# Tuning a minibinder against a hemerythrin-like protein

Our target is a hemerythrin-like domain-containing protein from Gordonia humi.

Target sequence: MLRLLDGLDGPLPSGASAVEERRTRAVALLVAESRHQSVEEDAFWPIVRTALDCGGRLADRALADHVENRRLMRAVEDSEAGSAEFEEALCALSTALREHLVFELQEVWPQLWTAAPSQPLRDLLEHLER

Starting 88-residue minibinder: MKKEKKQKLLAMMALFLKRLSEMDKEDAAEIFVYFLDDGSMGLLLEEEFPDLYDELYDIAMNPDPEDSPEVIFEKVEKAFNEFRKENS

Predicted complex (target, then binder):
């Protein structure tokens, strides 16, 4: 995600070839983010709900972010590459994705570091350690 | 990162892999690459365990051509579990 986002931060394209390359990069970002959200919703946020007393609120905030980000992804899909609308949608999406990543790193993981493990988490860890 | 945080990161990764193993196995290896490359856990693993991150990424991204998605994911699980035993 960050590397795909960094590839989109350069100067606006000039010429049909550069516009098509930027469309291709945007599509790659959309595919990657769609897969990433699906995995997090099915595998990561359920763990956070179990691991933290406030995990439900954090996961609910994250799922709400995913809904808004999907709306922005559709705005990119529905706009024409090379248009001002496409660039505005892509910029808004890029900002939202970076803010969501910062939320995870600054508000979720620090609490995971300090949390006492729940009994289901301890049981699983014991099975995995053998 | 402190030793205790590193162990919690590995524990979260273990839970994540277990959850993925319960999903559609055909997609599991591909999904794993997006998670490593595109999320906070992947960033933390790359920072704290770069050799593990590189090994898991390579298994998922450069699989043997004859391997099914299920076999690729099993190799990811095996590599992670072996690392975790050696670092527990």
């Amino acid at each position: 995600m960050l590397r795909l986002l960094d590839g989109l931060d350069g100067p606006l394209p000039s010429g049909a070839s550069a516009v098509e390359e930027r469309r291709t990069r945007a599509v790659a970002l959309l595919v990657a983010e769609s897969r990433h959200q699906s995995v997090e919703e099915d595998a990561f946020w359920p763990i956070v709900r179990t691991a933290l007393d406030c995990g439900g609120r954090l996961a609910d905030r994250a799922l709400a972010d995913h809904v808004e980000n999907r709306r922005l992804m559709r705005a990119v899909e529905d706009s024409e590459a090379g248009s001002a609308e496409f660039e505005e949608a892509l910029c808004a999406l890029s900002t939202a994705l970076r803010e969501h990543l910062v939320f995870e790193l600054q508000e979720v993981w620090p609490q995971l570091w300090t949390a006492a493990p729940s009994q289901p988490l301890r049981d699983l860890l014991e099975h995995l350690e053998r | 990162m402190k030793k205790e945080k590193k162990q919690k990161l590995l524990a979260m990764m273990a839970l994540f892999l277990k959850r993925l193993s319960e999903m559609d196995k055909e997609d599991a290896a591909e999904i794993f690459v997006y998670f490593l490359d595109d999320g906070s856990m992947g960033l933390l693993l790359e920072e704290e365990f770069p050799d593990l991150y590189d090994e898991l990424y390579d298994i998922a991204m450069n699989p043997d051509p004859e391997d099914s998605p299920e076999v690729i994911f099993e190799k990811v699980e095996k590599a992670f579990n072996e690392f975790r035993k050696e670092n527990s």

All structures and outcomes here are computed, and none has been tested experimentally.

The binder starts with three helices against a largely helical surface. Helix 1 lays L9, M12 and L15 across a hydrophobic patch that includes the target's I47, W109, L112 and W113. Helix 2 runs past the target's R35 and V39 toward its N-terminus, while helix 3 meets its E104, L105 and W109.

Each mutant is built on and compared with the baseline, the best design so far.

## 1. S40Y

Computationally, S40Y binds far worse than the baseline. The binder's S40, on helix 3, hydrogen-bonds to the target's E104 and W109 and sits against L105. With tyrosine, no reliable bound arrangement emerges. The ring probably cannot fit where the small serine places its hydroxyl.

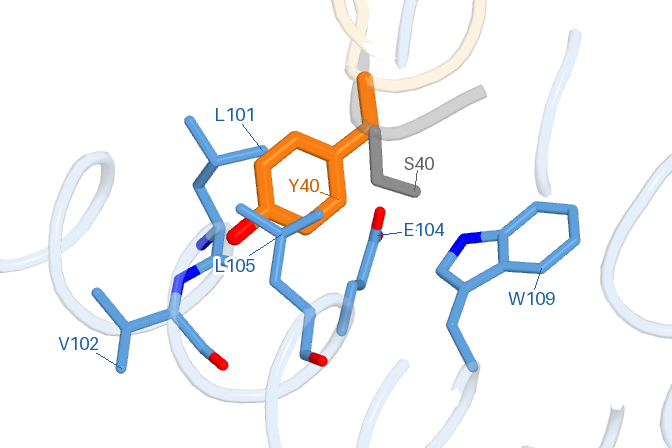
S40Y overlaid on the earlier pose near E104, L105 and W109, with the old side chain gray, the new one orange and target residues blue. Dashes in these pictures mark polar contacts in a single prediction; the text counts only contacts that most of the models share.

## 2. D38F

D38F does essentially nothing to predicted binding. On helix 2, the aspartate touches the target's M1 and H36 and hydrogen-bonds to M1's backbone. Phenylalanine loses that bond but reaches L4, L29 and A32 and makes a backbone hydrogen bond to H36. The gains and loss may cancel, and the baseline stays.

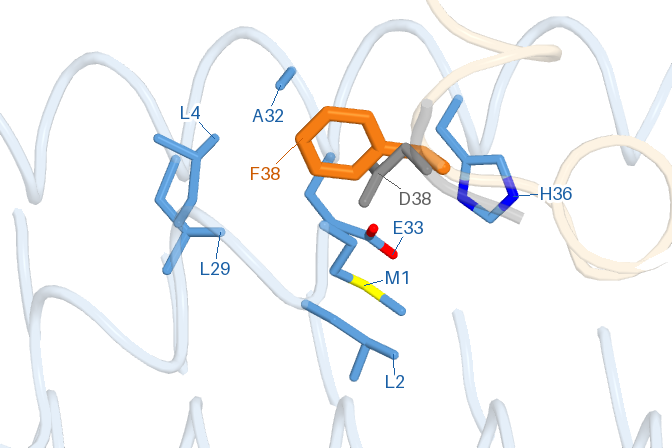
D38F beside the target's M1, L4, L29, A32 and H36.

## 3. L43M

Under L43M, modelled affinity holds steady. This helix 3 leucine rests on the target's L2 and L101, and methionine extends to L105 too. Either greasy side chain seems to suit these leucines, so L43 remains.

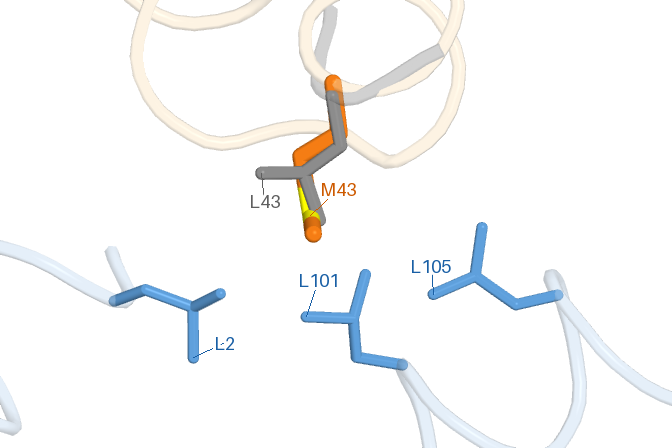
L43M with the target's L2, L101 and L105.

## 4. L44W

The L44W mutant should bind about as well as the baseline. Leucine on helix 3 meets the target's L105, W109 and W113, whereas tryptophan keeps only the two tryptophans. The extra bulk brings no apparent benefit and is dropped.

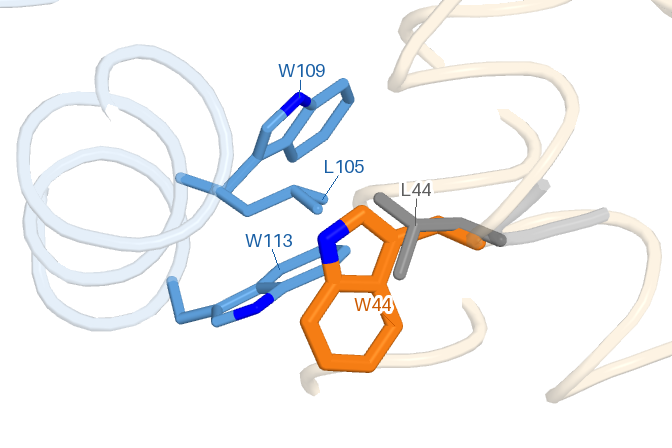
L44W with the target's L105, W109 and W113.

## 5. D37Q

The predicted effect of D37Q is negligible. Both residues link helix 2 to the target's M1 through a backbone-to-backbone hydrogen bond, which needs no particular side chain. The baseline stands.

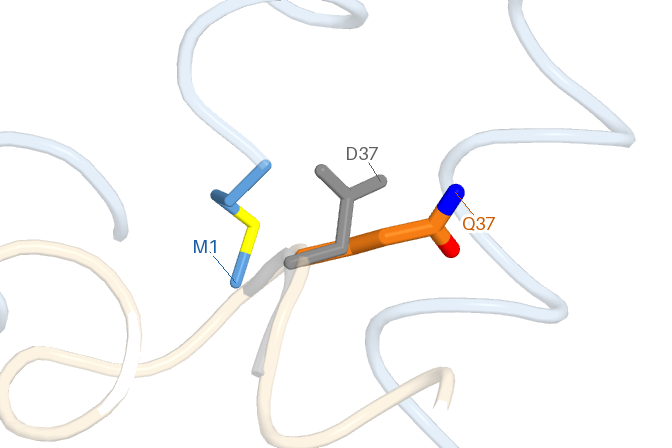
D37Q next to the target's M1.

## 6. K18L/D27E

K18L/D27E binds comparably to the baseline in the model. On helix 1, leucine finds the target's L124 where lysine had no lasting partner. On helix 2, glutamate loses aspartate's faint contact with the target's R35. Neither swap is kept.

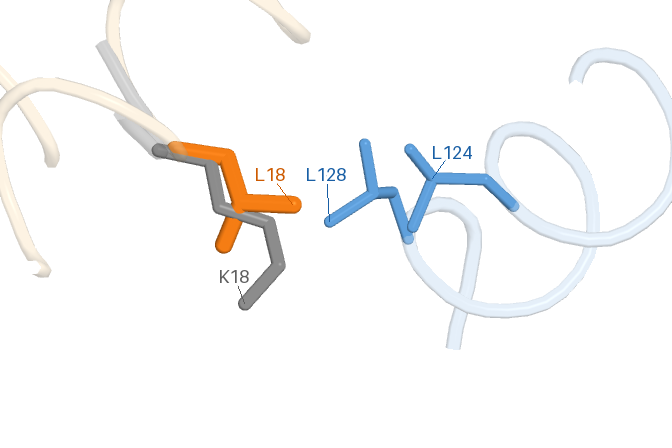
K18L near the target's L124 and L128.

## 7. I31S

I31S improves predicted binding and becomes the baseline. Serine on helix 2 touches the target's V39, just as isoleucine did. Elsewhere, the binder's F16 reaches the target's F44, its Y34 makes a backbone hydrogen bond to H36, and its Y57 hydrogen-bonds to R3. A smaller side chain may let the binder settle differently, though the local contact doesn't explain the gain.

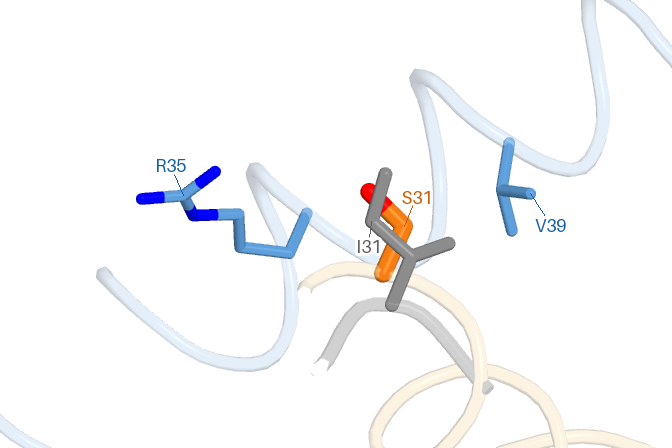
I31S beside the target's R35 and V39.

## 8. M61V

With M61V, computed affinity hardly moves, so M61 stays. Neither residue at this helix 4 position has a persistent target contact. The binder's new Y34 and Y57 hydrogen bonds disappear, suggesting that they were not the main benefit of I31S.

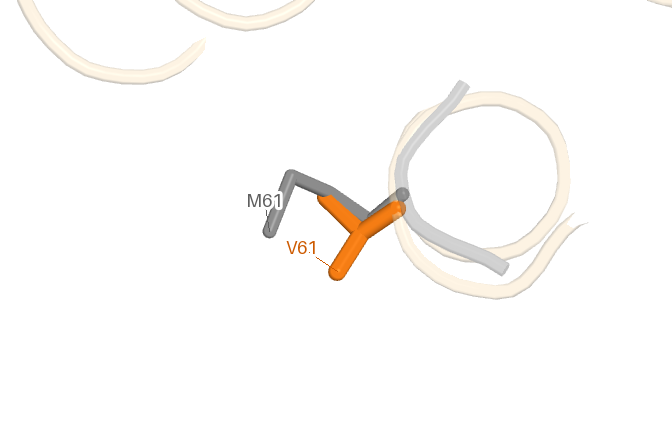
M61V, with no target residue close enough to draw.

## 9. K8V/D38F

The K8V/D38F mutant should bind more tightly, and both swaps carry forward. On helix 1, lysine had touched the target's W113 and hydrogen-bonded to the backbone of W113 and A115. Valine instead nestles against the nonpolar A116, L121 and L125. At binder position 38, phenylalanine trades the target's M1 and H36 for L2, L5 and L97.

The pose shifts, bringing the binder's E4 onto the target's A116 and P117 and taking its L15 off I47 and L121. Hydrophobic packing at both sites plausibly helps. D38F alone was neutral on an earlier baseline, but K8V is never tested alone, so the credit belongs to the pair.

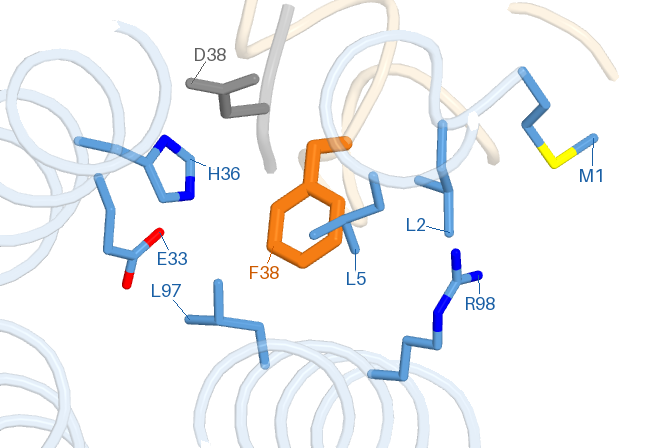
D38F among the target's M1, L2, L5, H36 and L97.

## 10. K5R/D37E

The predicted effect of K5R/D37E is stronger binding, making it the new baseline. Arginine on helix 1 lies against the target's W113, as lysine did. Glutamate only grazes the target's M1, L2 and R3, where aspartate had rested on M1 and R3. Meanwhile, the binder's M12 picks up the target's L112 and L125. Arginine's flat, charged tip can pair well with tryptophan, but the two swaps' contributions cannot be separated.

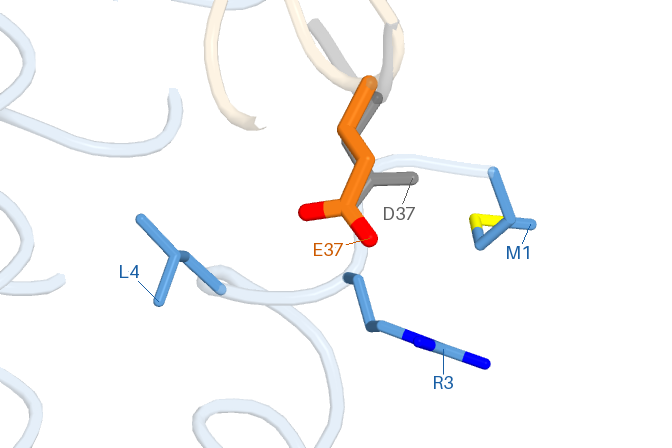
D37E near the target's M1, R3 and L4.

## 11. V8M

Computationally, V8M binds much like the baseline. Methionine retains the target's A116 and L121 while exchanging L125 for L112 and W113. This patch appears to accept either hydrophobic shape, and valine stays.

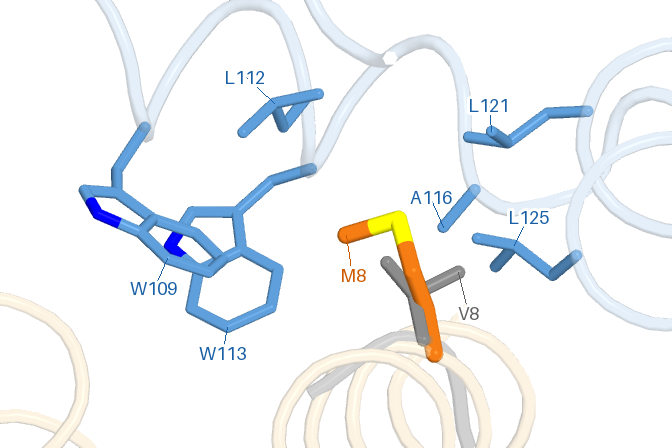
V8M among the target's L112, W113, A116, L121 and L125.

## 12. E30D

E30D makes no real difference to predicted binding and is set aside. The shorter acid on helix 2 preserves the salt bridge to the target's R35, whose flexible side chain can presumably meet either length.

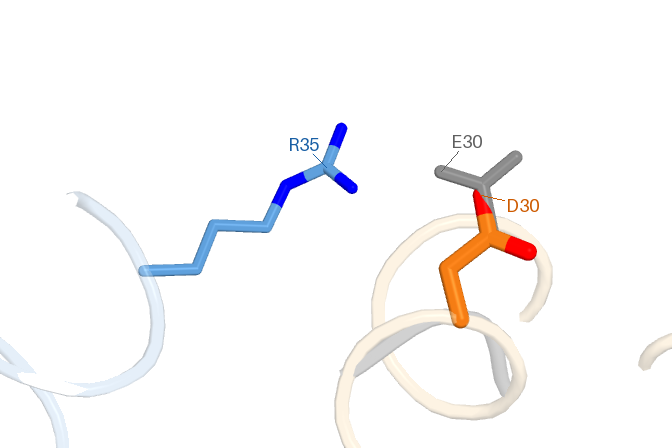
E30D with the target's R35.

## 13. M23L/E30K

Under M23L/E30K, expected affinity stays level, leaving the baseline in place. Binder loop position 23 just brushes the target's V39 with either residue. Lysine at 30 abandons the salt bridge to the target's R35, so that pairing looks dispensable here.

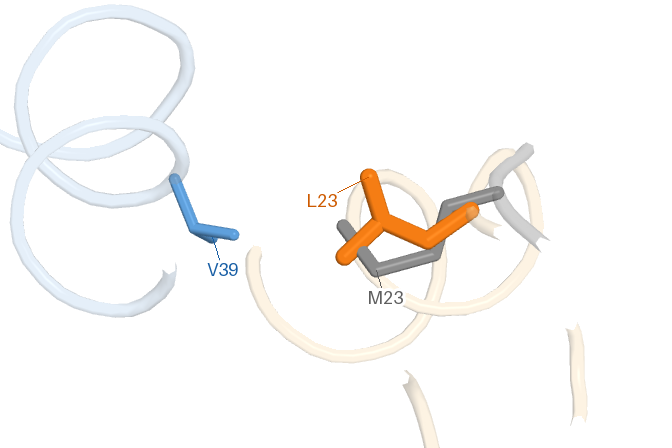
M23L near the target's V39.

## 14. A11H

The A11H mutant should roughly match the baseline. Alanine on helix 1 touches the target's L125, and histidine adds E126 and a hydrogen bond to E129. However, the binder's L9 loses the target's W113 and its M12 loses L112, perhaps offsetting the gain. Alanine stays.

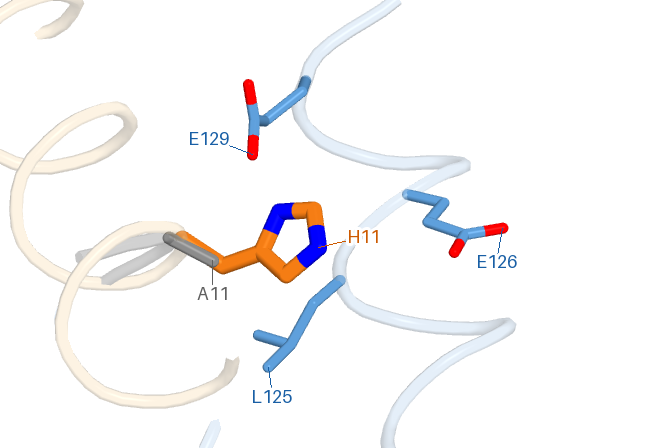
A11H with the target's L125, E126 and E129.

## 15. R19T/F38W

The modelled effect of R19T/F38W is weaker binding, so both swaps are discarded. Arginine on helix 1 lies along the target's V39, D42 and A43, forming a salt bridge with D42. Threonine keeps only A43. The baseline's F38 sits on the target's R3, L4 and L5, while tryptophan meets M1, L4, A32 and H36.

The pose shifts, and the binder's E4 leaves the target's A116 and P117. The lost charge pair, the larger ring or both could be responsible.

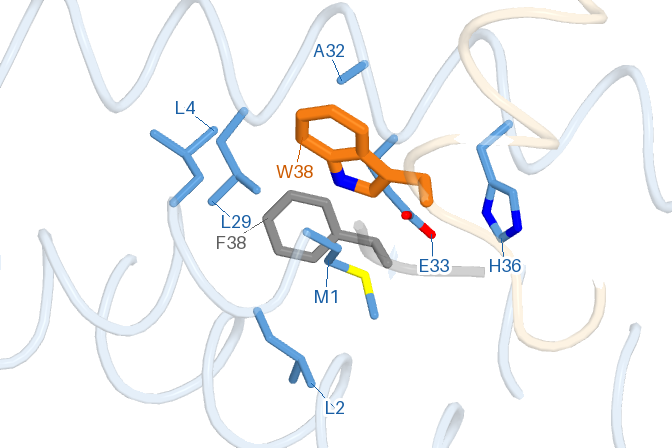
F38W beside the target's M1, L4, A32 and H36.

## 16. M12W

M12W binds less well than the baseline in the model and is dropped. Methionine reaches from helix 1 to the target's F44, I47, W109, L112 and L125. Tryptophan adds A51 and a hydrogen bond to L112's backbone but loses F44 and L125. The binder moves, pulling its E4 off the target's A116 and P117 and its V8 off L121. A flexible chain probably fits this hydrophobic site better than a broad, rigid ring.

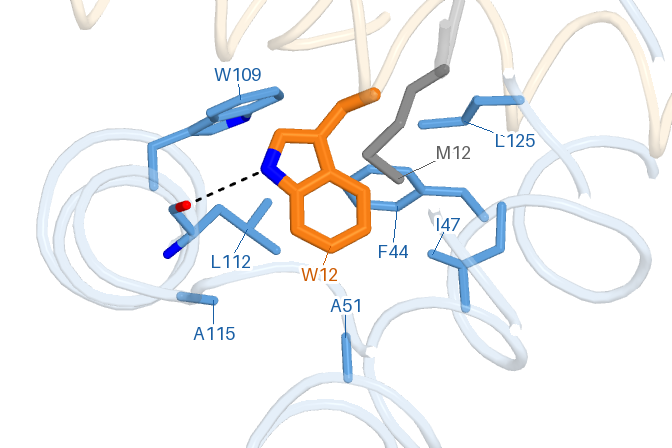
M12W among the target's F44, I47, A51, W109, L112 and L125.

## 17. D27E

D27E alone leaves predicted binding essentially unchanged. In this pose, either acid lies against the target's R35 and forms a salt bridge. Extra length seems to offer nothing, so aspartate remains.

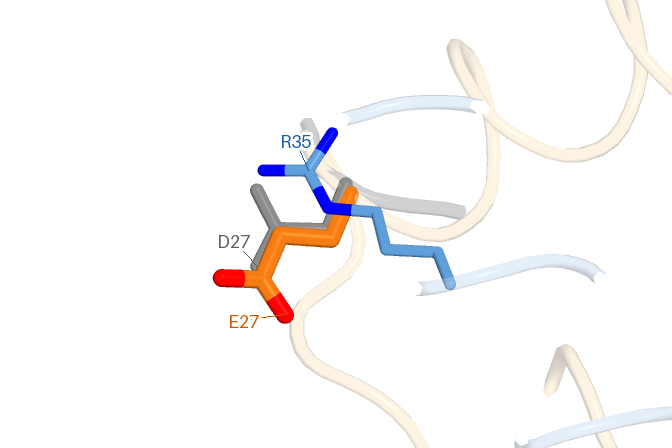
D27E with the target's R35.

## 18. E37S

Under E37S, computed affinity barely changes, and the baseline holds. Glutamate skims the target's M1, L2 and R3, while serine skims only M1 and L2. The side chain here appears to contribute little.

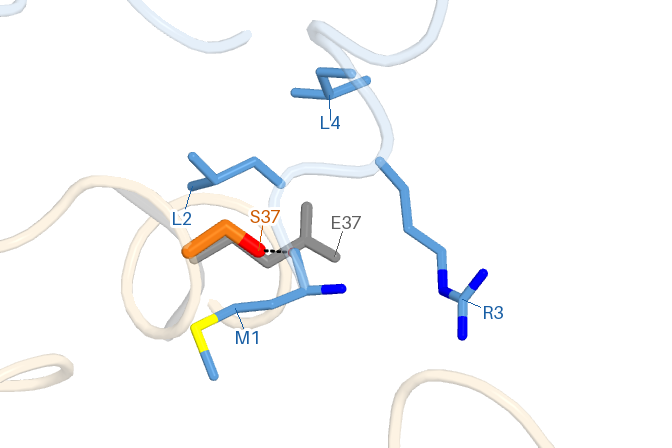
E37S near the target's M1, L2 and R3.

## What this target wants

The best design is mutant 10, carrying K5R/K8V/I31S/D37E/D38F. It is predicted to bind far better than the starting design, with a confidently modelled interface.

Final sequence: MKKERKQVLLAMMALFLKRLSEMDKEDAAESFVYFLEFGSMGLLLEEEFPDLYDELYDIAMNPDPEDSPEVIFEKVEKAFNEFRKENS

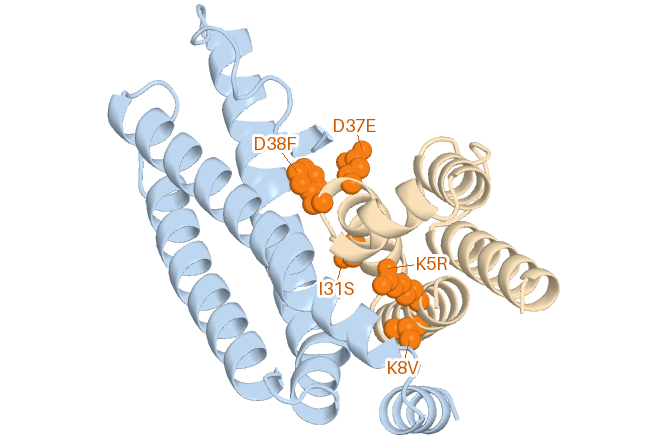
The final complex, with the target pale blue, the binder pale orange and side chains that differ from the start as orange spheres.

The predictions favor a hydrophobic face on binder helix 1. Valine or methionine at position 8 covers the target's A116 and L121, L9 meets W109 and W113, and flexible M12 spans the patch from F44 to L125. On helix 3, the binder's M41 and L44 also cover the target's W109, beside a small S40 that hydrogen-bonds to E104 and W109.

On helix 2, they favor serine over isoleucine at 31. Phenylalanine at 38, against the target's N-terminus, is favored together with V8, and R5 together with E37, although serine serves equally well at 37. The binder's R19, paired with the target's D42, is worth preserving, though it was never changed alone. The charge at binder position 30 appears to matter little.

The predictions argue against bulky aromatics at binder positions 40 and 12, and against combining threonine at 19 with tryptophan at 38. Reaching more target residues, as M43 and H11 do, is not enough by itself to improve predicted binding.